The target was a type II toxin-antitoxin system PemK/MazF family toxin from Lactobacillaceae.

Target sequence: MNGTNQYIPRKGDIVLINFNPSAGREIQKYRPALVVSNQKYARLTKLALVCPITHTANNRMTALGLLIKIKTPKVDGYINPLQFHTFDYVRRDMRQVGAVDKQILDQTLQVINDVVNANEV

Starting antibody Fv, numbered sequentially along each chain: VH: QVQLVQSGAEVKKPGSSVKVSCKASGGSFSKSDIHWVRQAPGQGLEWMGGIYLVFRAADYNQRFKGRVTITADESTSTAYMELSSLRSEDTAVYYCARTKSTENDYEVIAYWGQGTLVTVSS VL: DIVMTQTPLSLSVTPGQPASISCRSSQSLHRPGRDDDLHWYLQKPGQSPQLLIYFVSKRASGVPDRFSGSGSGTDFTLKISRVEAEDVGVYYCMQDYIAPETFGQGTKLEIK

Structure prediction before any mutation:
């Protein structure tokens, strides 16, 4: 426990998340994601909203701007704002490995806003 | 123009409580972060906690666990910090401070009130 | 809690000469792909603190360019290229990387 960082997720951070924290002695499955919630949310709730980052391209969705291609020193792939999650970032052992620029973050947030706020008709 | 105006100095006895007000003007109060920082005589700065008005919720330095309550009244654009079970070592100047948004949409403590001296003596 | 250690705690500087203040954190403040969460405040005599530098090196509005900040990870430096009389006061570094926010002990700058 000594030296364990109490990282507080911030909007725009690229993180690794343990998708199976209850596995105990089993192999941990850390996957990359983009944090889209801010540190206030994280401090108050101990939660973070994240978009997964995958290697699997979907050319149709990417052409529509619904998947967002990124390339950083540690993470390559596609941000998927269509499948955002809420995670307990302490239980999931969230660790920061990078960040996106404002343009990528704004594109991601816009897709999330469109999903949430689109009219039914 | 962002301004923070705090209530006046107070003299308190050990074991009592103090409630310091911080009236904000300029900018949108309901989207503000208001923090409280104290400074004992001749000493440095100590963060006590803050209130995130967009969520109407406060976060506290665990050092003050159970003794500090931070609230706000949106109708008067005023934040409050109440410190209970006062001790002589709580003698300090208490500052409220407001964040500003930076170019990366992060926030940093930037605008400070004038400070409120609280003296705890028997 | 992250401990922020400033050196020196006191500086006496002849006007027009440079000054340098060091700030060291007990844990890394490094953020991959971002500036570190290290900020500097100046408290002039009898005044409230004021923001001087944020995110290591960015000057707040109205701060003269003789002030500069640098560093990364655990080691940060504030420099004043030519000290002026108005620069007297106490300088604090502060981190907001990990709760609770913590300040250095302060460095008092005086004119010789």
């Amino acid at each position: 426990m000594n030296g364990t960082n109490q990282y507080i997720p911030r909007k725009g951070d690229i993180v690794l998340i343990n998708f199976n924290p209850s596995a105990g002695r089993e192999i941990q499955k850390y996957r990359p994601a983009l944090v889209v919630s801010n540190q206030k949310y994280a401090r108050l709730t101990k939660l973070a909203l994240v978009c997964p980052i995958t290697h699997t391209a979907n050319n149709r969705m990417t052409a529509l701007g619904l998947l967002i291609k990124i390339k950083t020193p540690k993470v390559d792939g596609y941000i998927n704002p269509l499948q955002f999650h809420t995670f307990d970032y302490v239980r999931r052992d969230m660790r920061q490995v990078g960040a996106v620029d404002k343009q990528i973050l704004d594109q991601t947030l816009q897709v999330i806003n469109d999903v949430v706020n689109a009219n039914e008709v | 123009q962002v301004q923070l105006v705090q209530s006046g100095a107070e003299v308190k006895k050990p074991g009592s409580s103090v409630k310091v007000s911080c009236k904000a003007s300029g900018g949108s109060f309901s989207k503000s972060d208001i923090h409280w920082v104290r400074q004992a005589p001749g000493q440095g700065l100590e963060w006590m906690g803050g209130i995130y008005l967009v969520f109407r919720a406060a976060d506290y330095n665990q050092r003050f666990k159970g003794r500090v309550t931070i609230t706000a009244d949106e109708s008067t654009s005023t934040a409050y910090m109440e410190l209970s079970s006062l001790r002589s070592e709580d003698t300090a100047v208490y500052y409220c401070a407001r964040t500003k948004s930076t170019e990366n949409d992060y926030e940093v403590i930037a605008y400070w009130g004038q400070g409120t001296l609280v003296t705890v003596s028997s | 809690d992250i401990v922020m250690t400033q050196t020196p705690l006191s500086l006496s500087v002849t006007p027009g000469q440079p000054a340098s203040i060091s700030c060291r954190s007990s844990q890394s403040l490094h953020r991959p792909g971002r500036d570190d969460d290290l900020h500097w405040y100046l408290q002039k005599p009898g005044q409230s603190p004021q923001l001087l530098i944020y995110f290591v090196s960015k000057r707040a509005s109205g701060v003269p360019d003789r002030f500069s900040g640098s560093g990364s990870g655990t080691d940060f430096t504030l420099k004043i290229s030519r000290v002026e009389a108005e620069d007297v006061g106490v300088y604090y570094c502060m981190q907001d990387y990990i709760a609770p926010e913590t300040f250095g002990q302060g460095t008092k700058l005086e004119i010789k």

All structures and effects on binding were computational predictions, not measurements.

The first mutant combined heavy-chain D105Q + light-chain R34V. Asp105 in CDR-H3 had only grazed target Lys102, whereas Arg34 in CDR-L1 had hydrogen-bonded to the backbone of target Gly12 and rested against target Ala99. Computed binding went down sharply, and no reliable complex was obtained. Valine cannot replace arginine's hydrogen bond, a plausible cause, although the mutations were not separated.

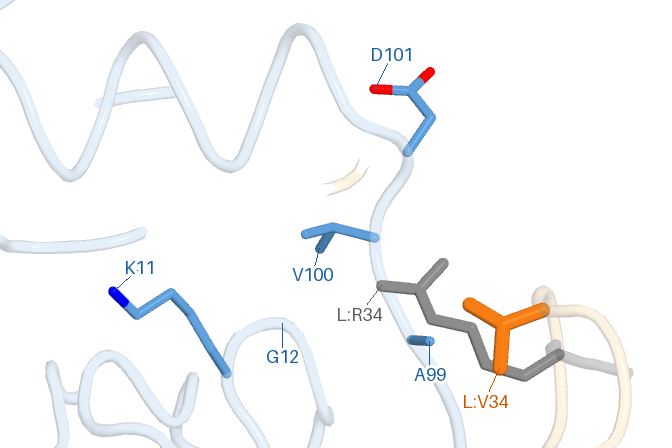
Light-chain R34V near target Gly12 and Ala99, with the old side chain in gray, the new one in orange and target residues in blue. Here and below, any dashes link polar atoms that lie close in one sampled model; a bond that most other predictions lack is treated as absent in the text.

Heavy-chain Y52A + D59E altered CDR-H2, where Tyr52 had contacted target Lys40 and Leu44 and hydrogen-bonded to target Arg43, the salt-bridge partner of Asp59. The pair was predicted to be tolerated, with no clear gain, and was not kept. Ala52 retained only the Lys40 contact, while Glu59 both bridged to Arg43 and packed against it. That packing may have partly offset the losses, which included several light-chain contacts.

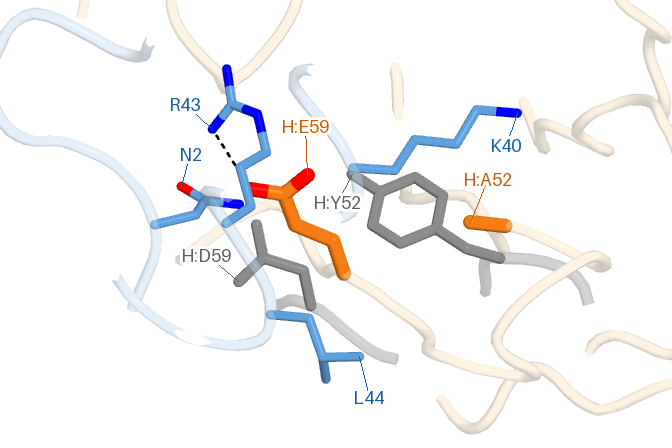
Heavy-chain Y52A + D59E with target Lys40, Arg43 and Leu44.

In the same loop, heavy-chain F55I + A57M replaced two residues lying against target Leu44, with Phe55 also covering target Lys40 and Tyr41. The mutant was expected to reduce affinity greatly and could not be placed with confidence. The patch may need a flat aromatic ring, a small neighbor beside it, or both.

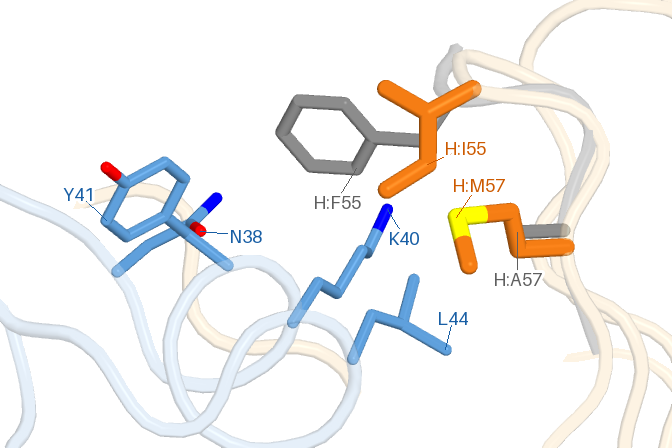
Heavy-chain F55I + A57M with target Lys40, Tyr41 and Leu44.

Heavy-chain D33P + Y52R changed Asp33, the CDR-H1 salt-bridge partner of target Lys40, and Tyr52, which had touched target Lys40, Arg43 and Leu44. This was predicted to be severely damaging, leaving no dependable binding mode. Removing an acid and adding a base probably suited this positive surface poorly, and proline may also have distorted its loop.

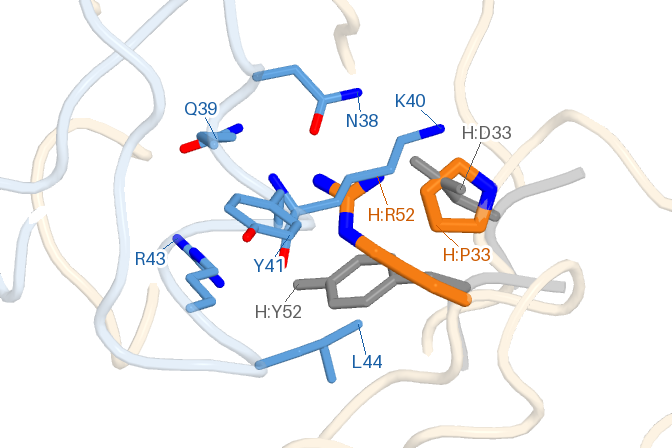
Heavy-chain D33P + Y52R, superimposed on the parent pose, with target Lys40, Arg43 and Leu44.

Heavy-chain Y106E replaced a CDR-H3 tyrosine that had leaned on target Arg10 and hydrogen-bonded to the backbone of target Lys11. Computed binding went up, and the mutant became the parent sequence. Glu106 formed a salt bridge with Arg10. This charge pairing apparently outweighed the loss of the tyrosine contacts and of polar links from light-chain Arg31, Arg34 and Asp96 to target Asp13, Gly12 and Arg10, respectively.

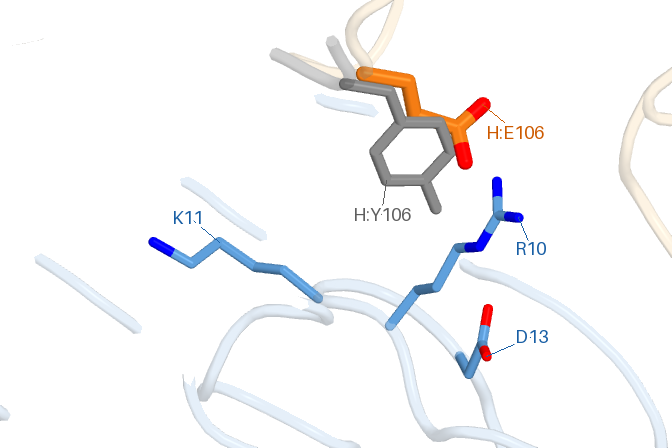
Heavy-chain Y106E with target Arg10, Lys11 and Asp13.

Heavy-chain A58D + E106Y exchanged a CDR-H2 alanine in marginal contact with target Leu44 and returned the glutamate paired with target Arg10 to tyrosine. It was predicted to diminish binding greatly, and no convincing complex emerged. Because the mutant differed from the starting design only by A58D, the loss of a defined pose pointed to the aspartate.

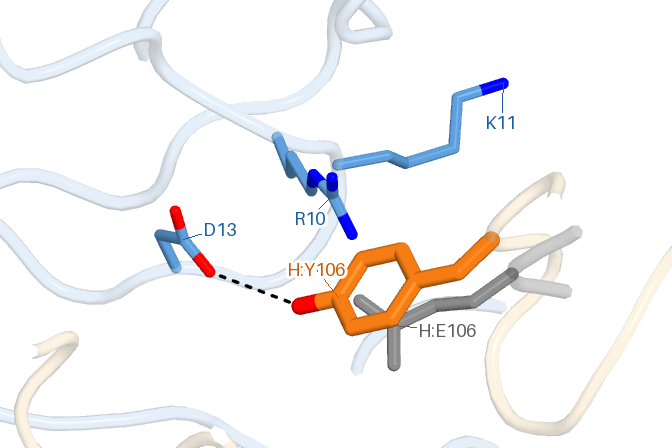
Heavy-chain E106Y with target Arg10, Lys11 and Asp13.

Next came heavy-chain D59E + light-chain P32T. Asp59 had paired with target Arg43, while Pro32 in CDR-L1 had nestled against target Gln96 and Val97, its backbone hydrogen-bonding to Gln96. Computed binding went down. Glu59 kept the salt bridge and Thr32 the hydrogen bond, but the proline's packing disappeared and light-chain Arg34 switched backbone partners from target Val100 to Lys11. As D59E had appeared in a tolerated pair, the lost packing was the likelier cause.

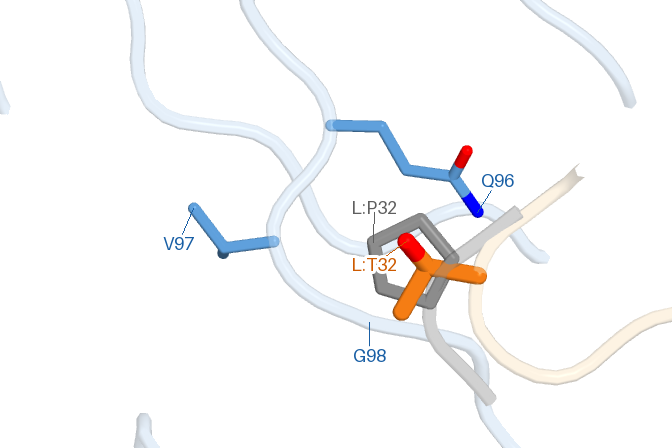
Light-chain P32T with target Gln96, Val97 and Gly98.

Light-chain A99D + E101R redistributed charge in CDR-L3, where Ala99 had scarcely reached target Ile8 and Arg43, and Glu101 had formed a salt bridge with Arg43. The pair was expected to enhance affinity and was carried forward. Target Arg43 now bridged to light-chain Asp99 and Asp96 and hydrogen-bonded to the Asp96 backbone, giving up its polar links to heavy-chain Tyr52 and Asp59. This acidic site seemingly outweighed the like charge of nearby Arg101, although neither mutation could be credited alone.

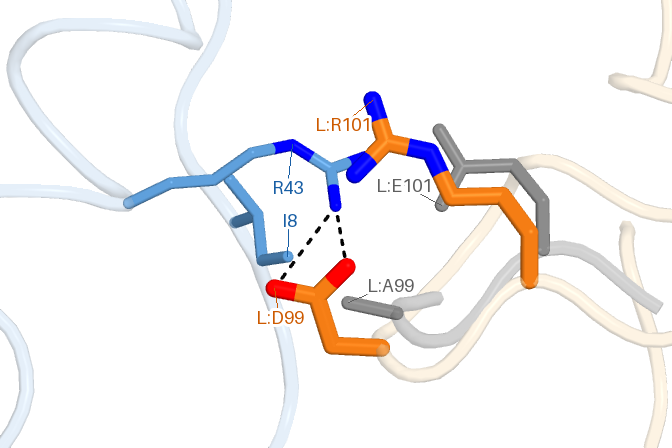
Light-chain A99D + E101R with target Ile8 and Arg43.

Heavy-chain A58I enlarged the alanine that had only brushed target Leu44. Computed binding went down steeply, and the antibody's placement became uncertain. Direct contacts did not explain this. Since aspartate had also fared badly here, CDR-H2 may need a small residue at this position to hold its shape.

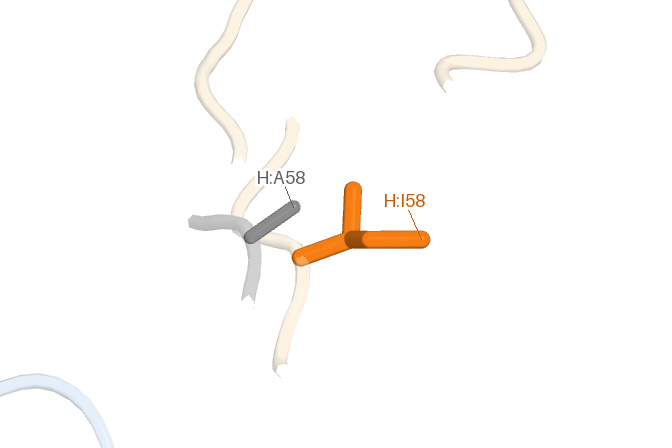
Heavy-chain A58I, with no target residue close enough to be drawn.

Light-chain D96Q neutralized an aspartate whose side chain had paired with target Arg43 and whose backbone had hydrogen-bonded to target Arg10 and Arg43. The mutation was predicted to be highly damaging. Gln96 preserved only the backbone bond to Arg43, and light-chain Arg34 now lay against the similarly charged Arg10. A negative charge between the two target arginines therefore appeared important.

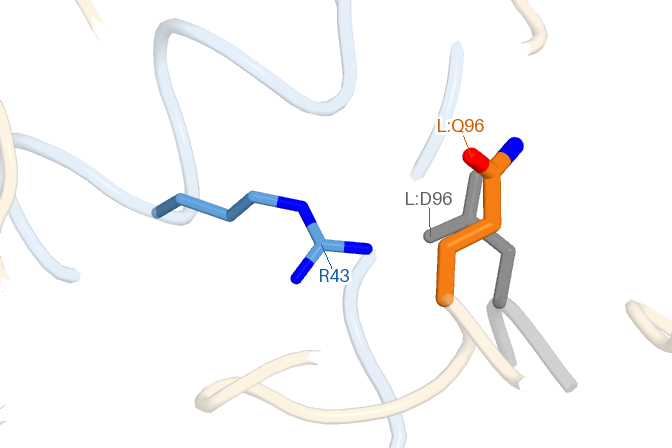
Light-chain D96Q with target Arg43.

Light-chain P32V + Y97Q replaced the proline resting on target Gln96 and Val97 and a CDR-L3 tyrosine at the fringe of target Ile8, Arg10 and Arg43. Computed binding was essentially unchanged, so the parent sequence stayed. Val32 maintained the backbone hydrogen bond and extended its packing to target Gly98, while Gln97 remained peripheral. Compared with the similarly shaped but polar threonine, valine suggested that nonpolar contact mattered more here than the proline ring.

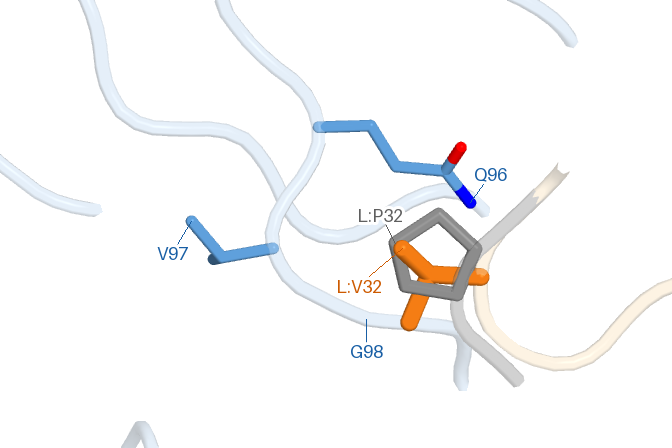
Light-chain P32V with target Gln96, Val97 and Gly98.

Light-chain I98S + R101P changed Ile98, which had lain against target Gln6, and Arg101, which had sat near target Arg43. The mutant was expected to reduce affinity. Both new residues made only glancing contact, and heavy-chain Glu107 lost its salt bridge to target Lys40. Lost packing or a proline-induced change in CDR-L3 may have cancelled any benefit of removing the like charge.

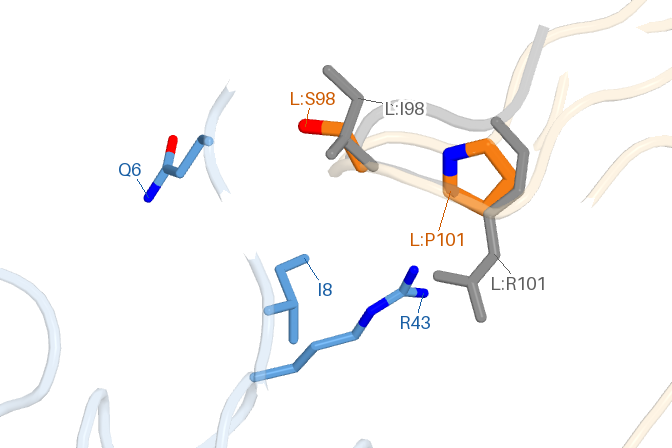
Light-chain I98S + R101P with target Gln6, Ile8 and Arg43.

Light-chain D96E + R101E lengthened an aspartate paired with target Arg43 and returned the arginine beside that residue to glutamate. The combination was predicted to diminish binding. Glu101 regained its salt bridge, but Glu96 lost its links to Arg43 and kept only the backbone bond to target Arg10. Together with D96Q, this suggested that light-chain position 96 needed aspartate's short reach as well as its charge.

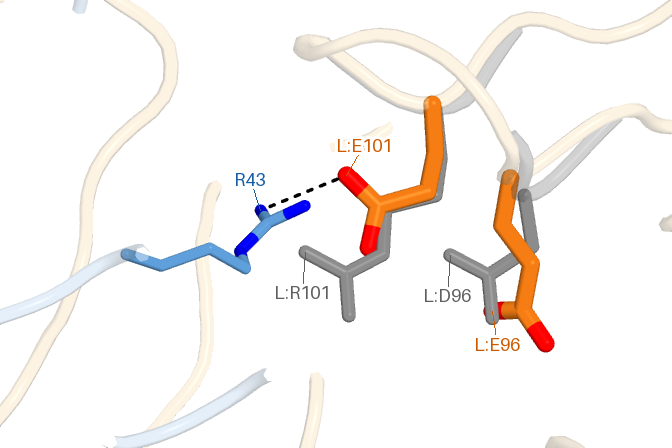
Light-chain D96E + R101E with target Arg43.

Heavy-chain S28N + light-chain I98S altered a CDR-H1 serine with no persistent target contact and the isoleucine touching target Gln6. The pair was predicted to be advantageous and entered the parent sequence. Asn28 also lacked a stable contact, whereas Ser98 packed against Gln6 and hydrogen-bonded to its backbone and side chain. These polar bonds were the likeliest explanation, although I98S was never tested alone. Their absence alongside R101P suggested that they depended on the surrounding loop.

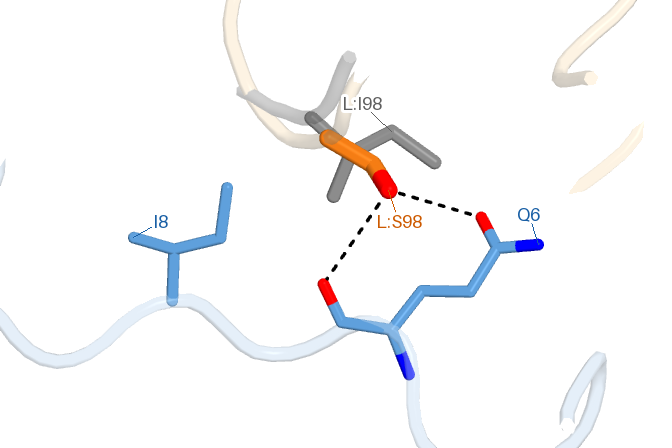
Light-chain I98S with target Gln6 and Ile8.

Light-chain R31W + D99W replaced Arg31, which had packed against target Arg10 despite their like charges, and Asp99, a salt-bridge partner of target Arg43. Computed binding went down drastically, with no trustworthy pose. The bulky indole rings may have crowded the interface, and tryptophan could not supply the negative charge facing Arg43.

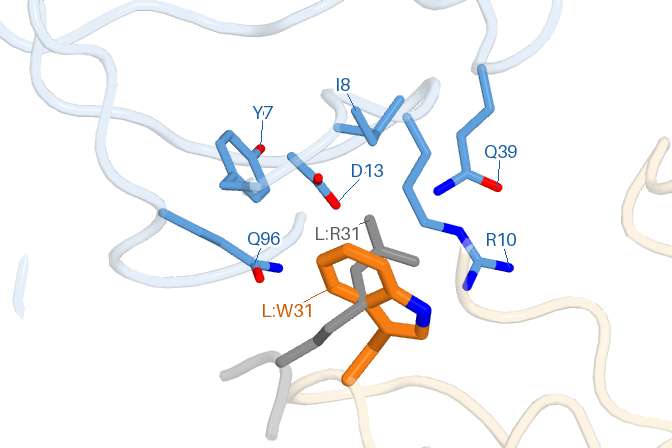
Light-chain R31W with target Arg10, Asp13 and neighboring residues.

Light-chain D99E + R101K conserved the charges of Asp99, which had bridged to target Arg43, and Arg101, which by then lay against it. The mutant was predicted to be damaging. Glu99 kept the salt bridge and added packing, while Lys101 stayed near Arg43 without packing against it. Arginine's flat guanidinium group can stack on another arginine in a way lysine cannot, which may explain the result, though the longer acid could also have fitted less well.

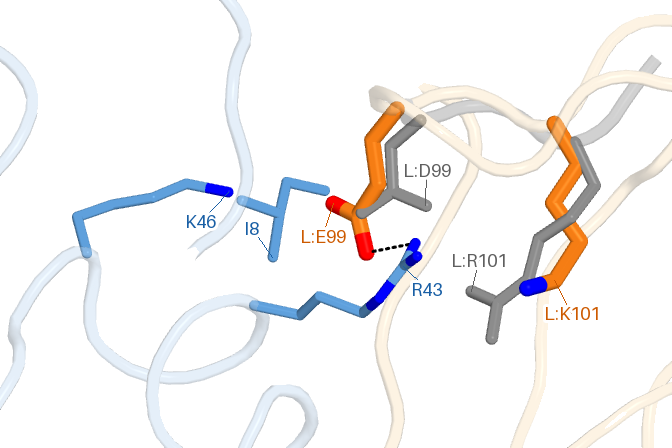
Light-chain D99E + R101K with target Ile8, Arg43 and Lys46.

Heavy-chain Y52K + light-chain Y97I exchanged two tyrosines. Tyr52 had spanned target Lys40, Arg43 and Leu44, while Tyr97 had only skimmed the target's N-terminal segment and Arg43. The mutations were expected to reduce affinity severely, and the complex could not be modelled reliably. As with Y52R, a positive charge facing Lys40 and Arg43 was a plausible cause, but each had been accompanied by a second mutation.

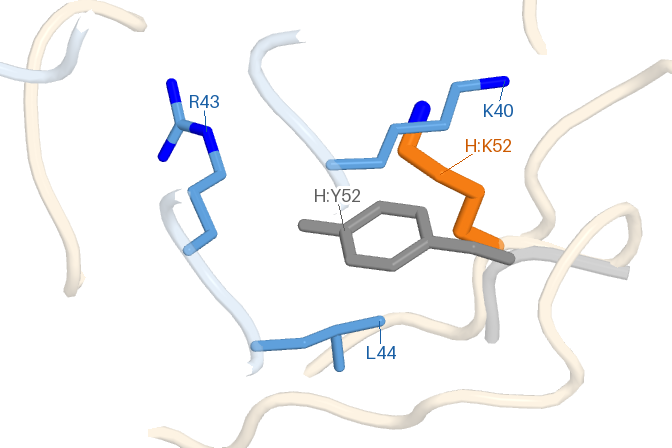
Heavy-chain Y52K, superimposed on the parent pose, with target Lys40, Arg43 and Leu44.

The best design overall carried heavy-chain S28N + Y106E and light-chain I98S + A99D + E101R. Its computed binding was far better than that of the starting design, and its interface was predicted with moderate confidence.

Final sequence: VH: QVQLVQSGAEVKKPGSSVKVSCKASGGNFSKSDIHWVRQAPGQGLEWMGGIYLVFRAADYNQRFKGRVTITADESTSTAYMELSSLRSEDTAVYYCARTKSTENDEEVIAYWGQGTLVTVSS VL: DIVMTQTPLSLSVTPGQPASISCRSSQSLHRPGRDDDLHWYLQKPGQSPQLLIYFVSKRASGVPDRFSGSGSGTDFTLKISRVEAEDVGVYYCMQDYSDPRTFGQGTKLEIK

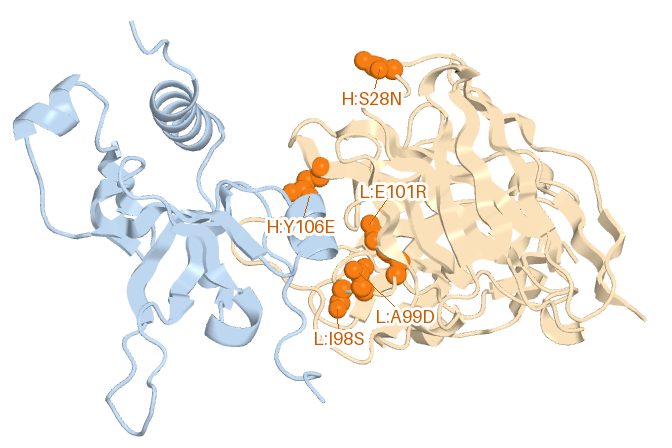
The whole final complex, with the target in pale blue, the antibody in pale orange and side chains that differ from the start as orange spheres.

Overall, the predictions favored acidic side chains facing the target's basic residues: heavy-chain Glu106 and light-chain Asp37 for Arg10, heavy-chain Asp33 for Lys40, and light-chain Asp96 and Asp99 for Arg43. Single mutations supported Glu106 and Asp96 most directly. Placement seemed to matter as much as charge, since the best arrangement around target Arg43 combined short aspartates with light-chain Arg101, and mutants with glutamate at light-chain position 96 or 99 and another residue at 101 fared worse.

Around these salt bridges, the predictions favored keeping aromatic heavy-chain Phe55 and small heavy-chain Ala57 against the patch around target Leu44. They also favored a nonpolar proline or valine at light-chain position 32 against target Gln96 and Val97, a long hydrogen-bond donor in light-chain Arg34 for target Lys11 to Asp13, and a small hydroxyl in light-chain Ser98 for target Gln6. They argued against enlarging heavy-chain Ala58 or neutralizing light-chain Asp96. On the less direct evidence of paired mutations, they also disfavored positive charge at heavy-chain position 52, proline at heavy-chain position 33 or light-chain position 101, and tryptophan at light-chain positions 31 and 99.